Nanobody against an Azospirillum ribbon-helix-helix protein: going through the CDR mutations one variant at a time

The target is a ribbon-helix-helix domain-containing protein from Azospirillum, and the sequence used here may be only one domain of it. Ribbon-helix-helix proteins are best known as small DNA-binding regulators. The binder is a nanobody, a single antibody domain that makes most of its contacts through three loops, CDR1, CDR2 and CDR3. Both chains are numbered sequentially from their first residue, so the nanobody numbers don't follow an antibody scheme.

Target sequence: MKRRSLMINGRRVTLRMEKEIWQAVDDVARRRCMTVSDLVSEADRSRGNDSLTAAVRVGVVDYYRRLVDNLDRYGMTRAVLSKPFECRKTVSTEHTTLQ

Starting nanobody: QVQLQESGGGLVQAGGSLRLSCAASGGTFSIDRMAWFRQAPGKAREFAAGINTLVGVTDYEDSVKGRFTISRDNAKNTMYLQMNSLKPEDTAVYYCAAAKYDSLSGRYKPEGYDYWGKGTQVTVSS

Here is the predicted structure of the unmutated complex.
Amino acid sequence: MKRRSLMINGRRVTLRMEKEIWQAVDDVARRRCMTVSDLVSEADRSRGNDSLTAAVRVGVVDYYRRLVDNLDRYGMTRAVLSKPFECRKTVSTEHTTLQ
Amino acid sequence: QVQLQESGGGLVQAGGSLRLSCAASGGTFSIDRMAWFRQAPGKAREFAAGINTLVGVTDYEDSVKGRFTISRDNAKNTMYLQMNSLKPEDTAVYYCAAAKYDSLSGRYKPEGYDYWGKGTQVTVSS
């Protein structure tokens, strides 16, 4: 268990979570282009009656699950876009047309 | 519940630019896709631009491609639509929309979106 102190939603909070959970929190914050304080503040605002640490743990697991789902839906498109050669013409059409 | 608030609409001459903003609040990290729809007088609400909030893929209706740019600031939970080279045909009420799931069949249709703003008027004079 590792302790970290954060400023969240206008107050100082100390959280104690596993090293692996902190690694996930840091990674999710990086991927979302936000600070850890922003990420934890988001969890605090949406947690209702859950503890803050519970909301943070659930939030990072949900993020990774949804990221995988969305990468699967776009994975072939993003893999094509990230390759050195530019493309198949049909990729451009998907981006520009209703229907 | 997710709440969406548009701003930045107004009157502009043809060839001008506007930037729309959509501020999102409440549970917003559960949203996979956001989009701008527009409704011209007497017409159906139609897709204009969209973004997947997780992987960042954007797409545009053909008539706005190259002129409109959608972007998102995750830290502020705000989506933007930069509209350049505006034409009288762009005159419409612009709606911010958000969907919990980004489905291929629903992503370009109003029925695919769970949350809506109240809209902001954009008027382009000739």

The site is mostly helical. Its center is a stretch of the target running from Tyr63 to Met76, which offers aromatic and greasy side chains (Tyr63, Leu67, Leu71, Tyr74, Met76) mixed with polar and charged ones (Arg66, Asp69, Asn70, Arg73). Around it lie Arg32, Met34, Asp38, Glu42 and Arg45, plus a loop from Lys89 to Ser92.

The structures are computed, and so are the outcomes: treat every effect on binding below as a reasonable guess from a prediction model, since nothing here has been measured.

In the starting model, the binder's Asp32 (CDR1) forms a salt bridge with the target's Arg66 and a hydrogen bond with Asn70. In CDR2, Asn52 hydrogen-bonds to the target's Asn70, while Leu54, Val55 and Val57 supply nonpolar contact. In CDR3, Asp102 and Arg107 both hydrogen-bond to the target's Tyr74. From the framework, Asn74 reaches the backbone of the target's Arg32, and Ala75 rests on Met34.

The first variant is Asp32Phe/Val55Phe, with one mutation in CDR1 and one in CDR2, and it scores below the parent sequence. In the parent, Asp32 holds Arg66 and Asn70, and Val55 sits against the target's Asn70, Leu71 and Tyr74. The variant's model is too uncertain to read new contacts from. Phe has no charge to offer Arg66, which probably hurts, but the two mutations come together and the blame can't be divided. The parent stays.

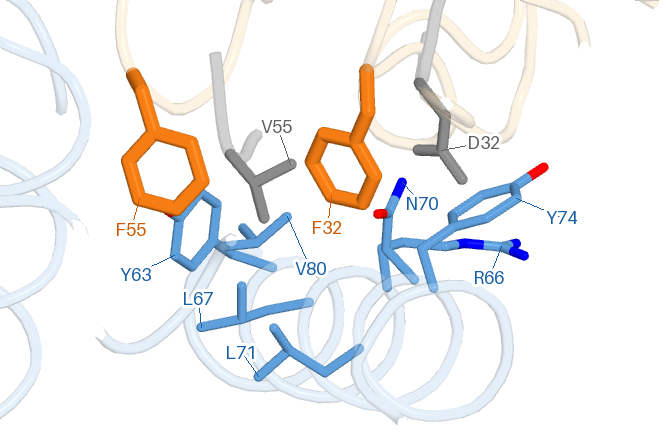
Close-up of Asp32Phe/Val55Phe near the target's Arg66, Asn70, Leu71 and Tyr74, with old side chains in gray, new ones in orange and target residues in blue. In every panel, a dashed line is a polar contact in that particular model; the text goes by what most predictions agree on, which may be fewer bonds.

Next is Arg33Ala, a single mutation in CDR1. It is disfavored by the calculation, and the parent sequence is kept. Arg33 makes only slight contact with the target's Tyr74, and no reliable pose comes back for the Ala version. Ala is small and uncharged, so it can't replace whatever the long, positive Arg contributes, though so light a contact doesn't really account for the drop.

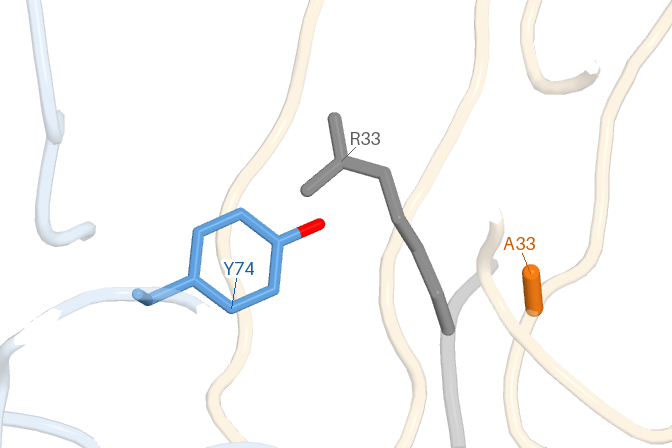
Close-up of Arg33Ala beside the target's Tyr74.

Arg107Leu changes a CDR3 residue, and its score is about level with the parent's, so nothing is carried forward. Arg107 starts with a hydrogen bond to the target's Tyr74 and packing against the same ring. Leu107 has no lasting contact with the target. The whole pose shifts, however: the binder's Phe29 now meets the target's Arg32 and Leu104 meets Arg73, while Asn74 gives up its hydrogen bond to the backbone of Arg32 and leans on Phe85 instead. The new contacts may roughly offset the lost ones.

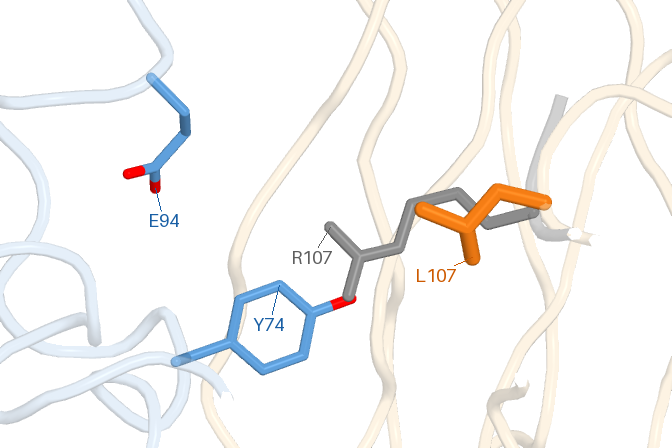
Close-up of Arg107Leu with the target's Tyr74 and Glu94.

Ile31Tyr/Arg107Lys pairs a CDR1 mutation with another change at that CDR3 position. Predicted affinity rises, and this variant becomes the new parent sequence. The mutated residues themselves explain little. Residue 31 only grazes the target's Arg66 both before and after, and Lys107 keeps just a light touch on Tyr74 where Arg107 had a hydrogen bond. The pose moves, and the gains appear elsewhere: Val55 reaches the target's Met76, and Leu104 settles on Arg73 and Tyr74. That added nonpolar contact is a plausible reason for the rise, but which mutation brings it about is unknown.

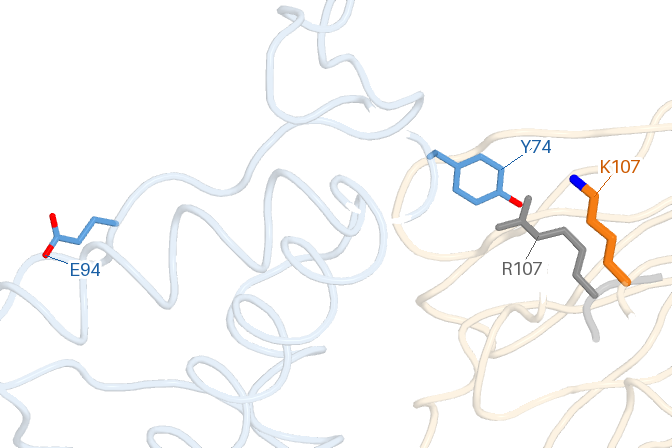
Close-up of Arg107Lys with the target's Tyr74 and Glu94.

Arg33Lys/Asp102Leu combines CDR1 and CDR3, and it scores far below the parent, which is retained. Arg33 has its slight contact with the target's Tyr74. Asp102 does more, with a side-chain hydrogen bond and packing on Tyr74 and a backbone hydrogen bond to Arg73. The variant yields no dependable pose. Leu can't make a side-chain hydrogen bond, so losing the one from Asp102 is a likely part of the problem, although Arg33Lys may contribute too.

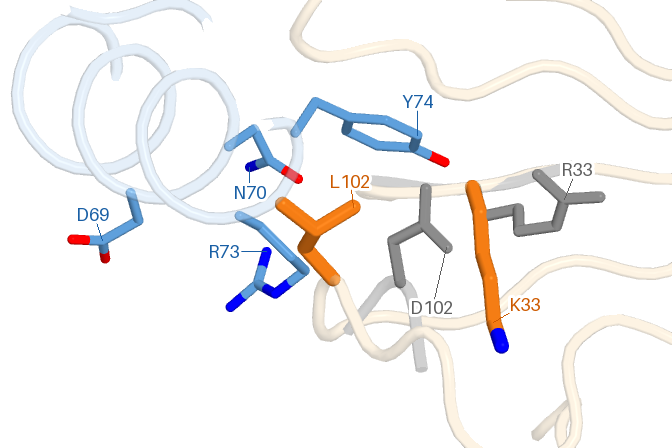
Close-up of Arg33Lys/Asp102Leu, laid onto the parent's pose, with the target's Asp69, Asn70, Arg73 and Tyr74.

Asp32Tyr returns to the CDR1 aspartate, this time alone. Predicted affinity falls a long way, and the parent sequence is unchanged. Asp32 still has its salt bridge to the target's Arg66 and its hydrogen bond to Asn70, and the Tyr version gives no pose worth interpreting. Tyr is polar enough to hydrogen-bond but has no negative charge for Arg66, and that missing charge is the simplest inference.

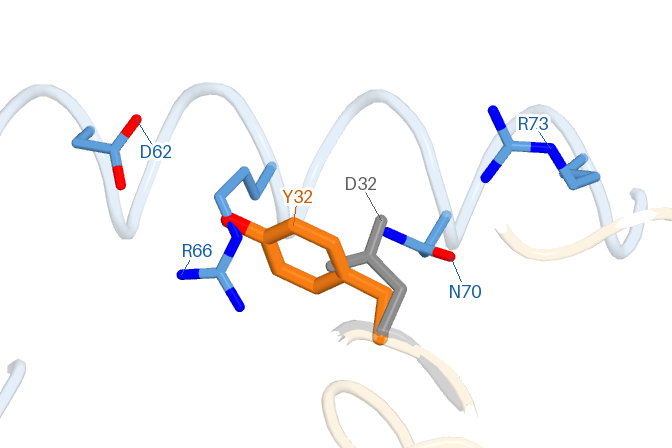
Close-up of Asp32Tyr, laid onto the parent's pose, with the target's Asp62, Arg66, Asn70 and Arg73.

Thr28Phe/Ser30Gln puts two mutations into CDR1. This variant scores above the parent and replaces it. Residue 28 brushes the target's Ser46 whether it is Thr or Phe. At position 30, a backbone hydrogen bond from Ser30 to the target's Arg66 gives way to packing by the longer Gln30 side chain on that same Arg66. The pose shifts as well. These local changes don't clearly explain the gain, and neither mutation can be credited alone.

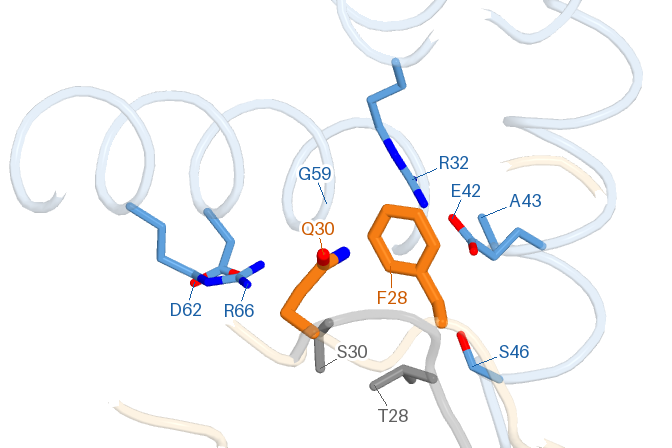
Close-up of Thr28Phe/Ser30Gln, with the old binder laid onto the new pose, near the target's Arg32, Glu42, Ser46 and Arg66.

Leu54Glu/Leu104Trp changes one leucine in CDR2 and one in CDR3, and the calculation strongly disfavors it. The parent remains in place. Its Leu54 lies against the target's Tyr63, Arg66, Leu67 and Asn70, and its Leu104 against Arg73 and Tyr74. Neither contact can be followed in the variant, whose pose is unreliable. Glu puts a charge where a greasy side chain had been touching Tyr63 and Leu67, which probably costs something. The effect of the bulkier Trp104 can't be separated from it.

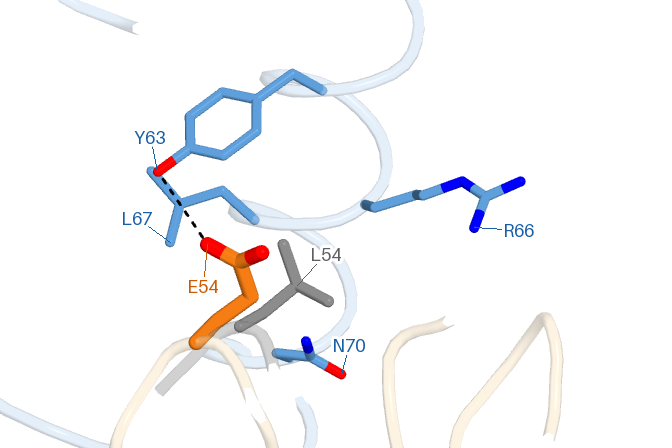
Close-up of Leu54Glu with the target's Tyr63, Arg66, Leu67 and Asn70.

Asp32Thr is another single mutation at the CDR1 aspartate. It scores far below the parent sequence, which carries on. Once more the starting contacts are the salt bridge to the target's Arg66 and the hydrogen bond to Asn70, and once more no trustworthy pose replaces them. Thr, like Tyr, can hydrogen-bond but is neutral, so the result fits the idea that the negative charge matters here.

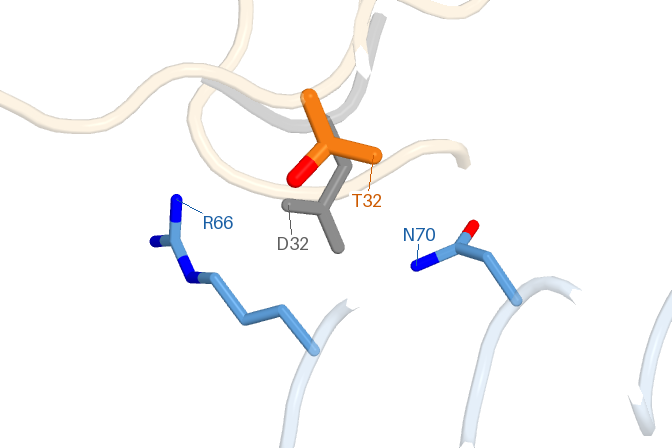
Close-up of Asp32Thr with the target's Arg66 and Asn70.

Phe28Thr/Leu54Phe restores the original Thr in CDR1 and puts an aromatic ring in CDR2. Predicted affinity falls, and neither mutation is kept. Phe54 touches the same four target residues as Leu54: Tyr63, Arg66, Leu67 and Asn70. Thr28 now packs on the target's Glu42, and Gln30 adds contact with Arg32 and a backbone hydrogen bond to Arg66. Asn74 loses its hydrogen bond to the backbone of Arg32 and touches Cys33 instead. That loss may matter, but on balance the contacts don't explain the lower score.

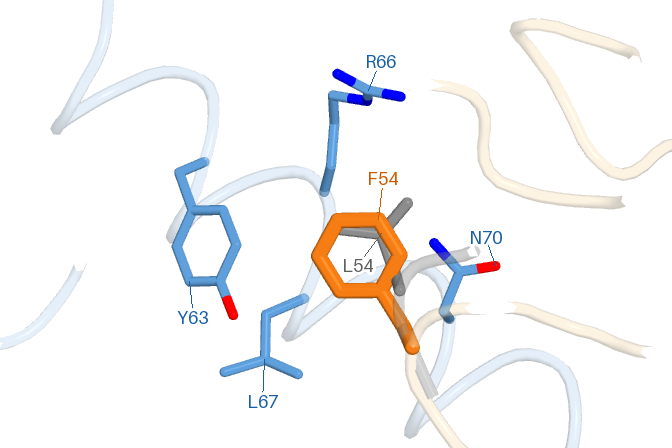
Close-up of Leu54Phe with the target's Tyr63, Arg66, Leu67 and Asn70.

Gly27Ala/Leu54Tyr again pairs CDR1 with the CDR2 leucine, and it too is disfavored by the calculation, leaving the parent as it was. Tyr54 keeps all four of Leu54's target contacts. Ala27 packs on the target's Glu42, Asp32 gains a salt bridge with Arg73, and Ala75 meets Asp38. On paper this interface looks richer, yet it scores lower, a useful reminder that a longer contact list isn't the same as better predicted binding.

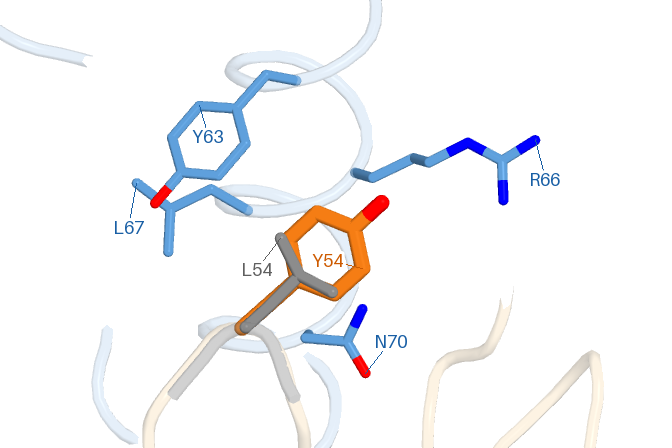
Close-up of Leu54Tyr with the target's Tyr63, Arg66, Leu67 and Asn70.

Thr53Leu is a lone mutation in CDR2. It scores above the parent and becomes the parent for what follows. Position 53 has no steady contact with the target as either Thr or Leu. The only recorded difference is that the binder's Asp32 now lies close to the target's Asp69, and two like charges should, if anything, be unfavorable. The contacts therefore offer no explanation for the improvement.

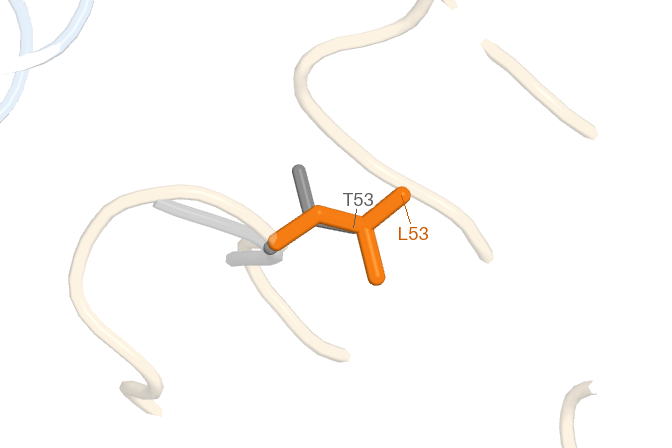
Close-up of Thr53Leu, with no target residue near enough to be drawn.

Phe29Tyr/Asp32His makes two changes in CDR1, and predicted affinity drops sharply. The parent sequence holds. Phe29 packs on the target's Arg32, Tyr63 and Arg66 and makes a backbone hydrogen bond to Arg66, while Asp32 has its usual salt bridge and hydrogen bond. The variant's pose can't be trusted. His has no negative charge to pair with Arg66, a probable cost, but Phe29Tyr could also play a part.

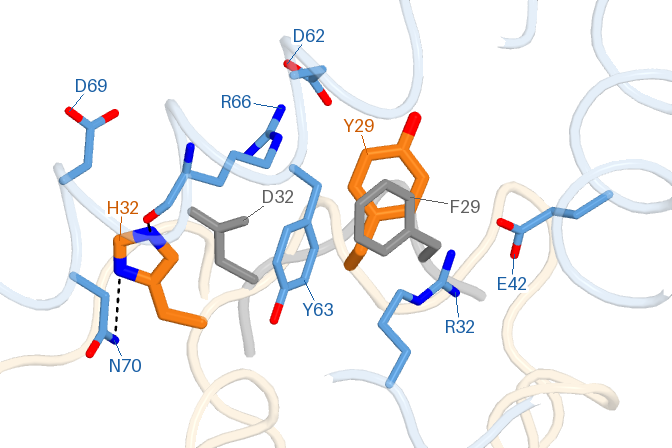
Close-up of Phe29Tyr/Asp32His with the target's Arg32, Tyr63, Arg66, Asp69 and Asn70.

Asp32Gly/Ile51Val joins CDR1 to CDR2 and scores far below the parent, so both mutations are dropped. Ile51 has no steady target contact to lose. Asp32 does, and Gly has no side chain with which to hold the target's Arg66 or Asn70. That makes position 32 the likelier source of the fall, though the pair isn't tested separately.

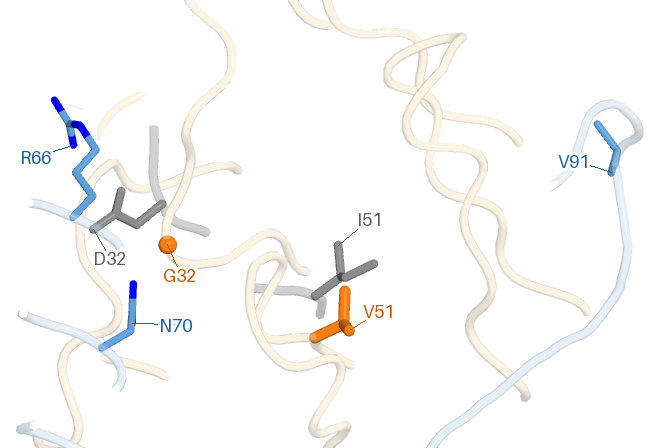
Close-up of Asp32Gly/Ile51Val with the target's Arg66, Asn70 and Val91.

Gly56Gln/Leu104Thr spans CDR2 and CDR3. The calculation disfavors it by a wide margin, and the parent stands. Gly56 just grazes the target's Val91 and Ser92, whereas Leu104 packs on Arg73 and Tyr74. No confident arrangement emerges for the variant. Thr is smaller and more polar than Leu, so weaker nonpolar contact is one possible reason; the larger side chain at 56 is another.

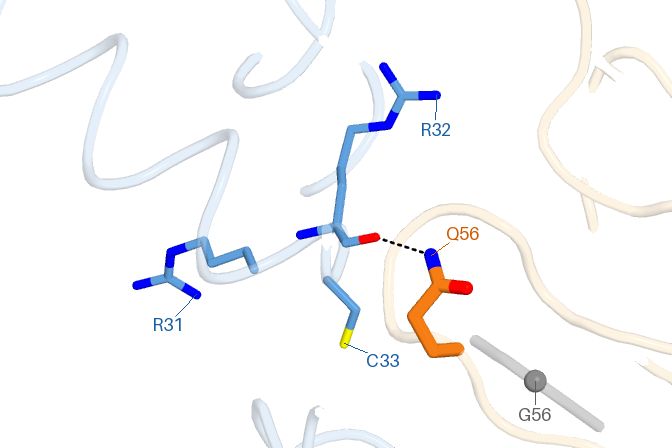
Close-up of Gly56Gln with the target's Arg31, Arg32 and Cys33.

Thr58Ser/Asp102Trp also mutates CDR2 and CDR3, and it scores far below the parent, which is not replaced. Thr58 has only light contact with the target's Val91 and Ser92. Asp102 hydrogen-bonds to Tyr74 and packs on it, and the variant offers no reliable substitute. Trp is large and lacks the acid group, so it is a poor stand-in for Asp, but the mutations aren't separated.

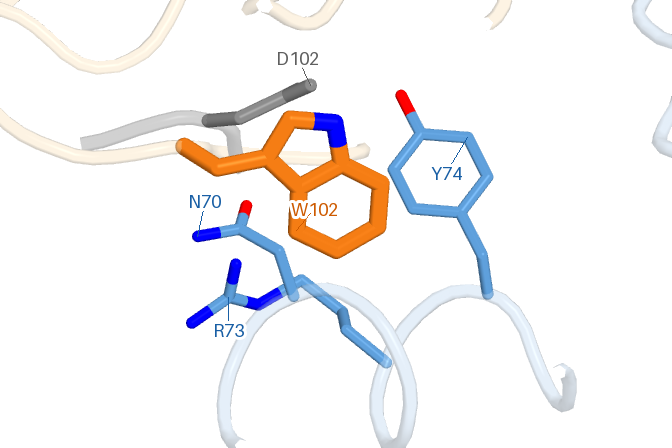
Close-up of Asp102Trp, laid onto the parent's pose, with the target's Asn70, Arg73 and Tyr74.

The best design overall is therefore the parent that carries Thr28Phe, Ser30Gln, Ile31Tyr, Thr53Leu and Arg107Lys. It scores far above the starting nanobody, and its modelled interface is held with moderate confidence.

Best design: QVQLQESGGGLVQAGGSLRLSCAASGGFFQYDRMAWFRQAPGKAREFAAGINLLVGVTDYEDSVKGRFTISRDNAKNTMYLQMNSLKPEDTAVYYCAAAKYDSLSGKYKPEGYDYWGKGTQVTVSS

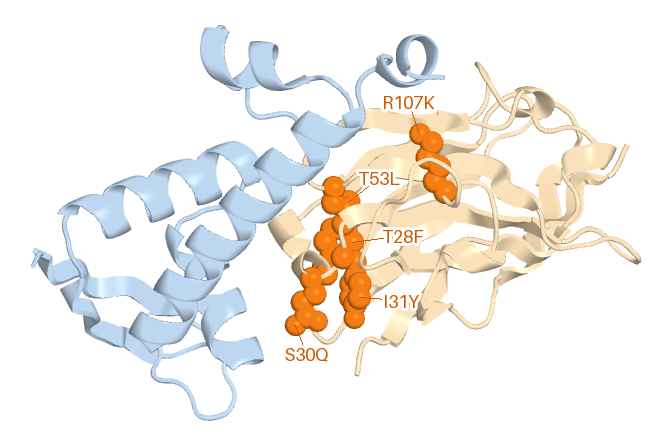
The whole final complex, with the target in pale blue, the binder in pale orange and the side chains that differ from the start as orange spheres.

What does this target want from a binder? The predictions favor a negative charge at position 32, facing the target's Arg66 and Asn70. Phe, Tyr, Thr, His and Gly all score lower there, and Tyr and Thr do so as single mutations. Position 54 seems to suit a mid-sized nonpolar side chain against Tyr63, Arg66, Leu67 and Asn70: Leu outscores the variants with Glu, Phe or Tyr, although each of those carries a second mutation. Asp102 looks worth keeping for its hydrogen bond to Tyr74, and Leu104 for its contact with Arg73 and Tyr74, with the same caution about paired mutations. Arg33 also looks worth keeping, since Ala alone lowers the score, and in the final model it hydrogen-bonds to Tyr74.

Val55 and Val57 add nonpolar contact around Tyr74 and Met76, and Asn52 hydrogen-bonds to Asn70. Position 107 is more tolerant, with Leu about equal to Arg and Lys accepted alongside Ile31Tyr. Leu53 helps without touching the target, for reasons the model doesn't show. The main things to avoid are removing the acid at 32 and, more tentatively, putting a charge at 54 or replacing Asp102 with a large or greasy residue.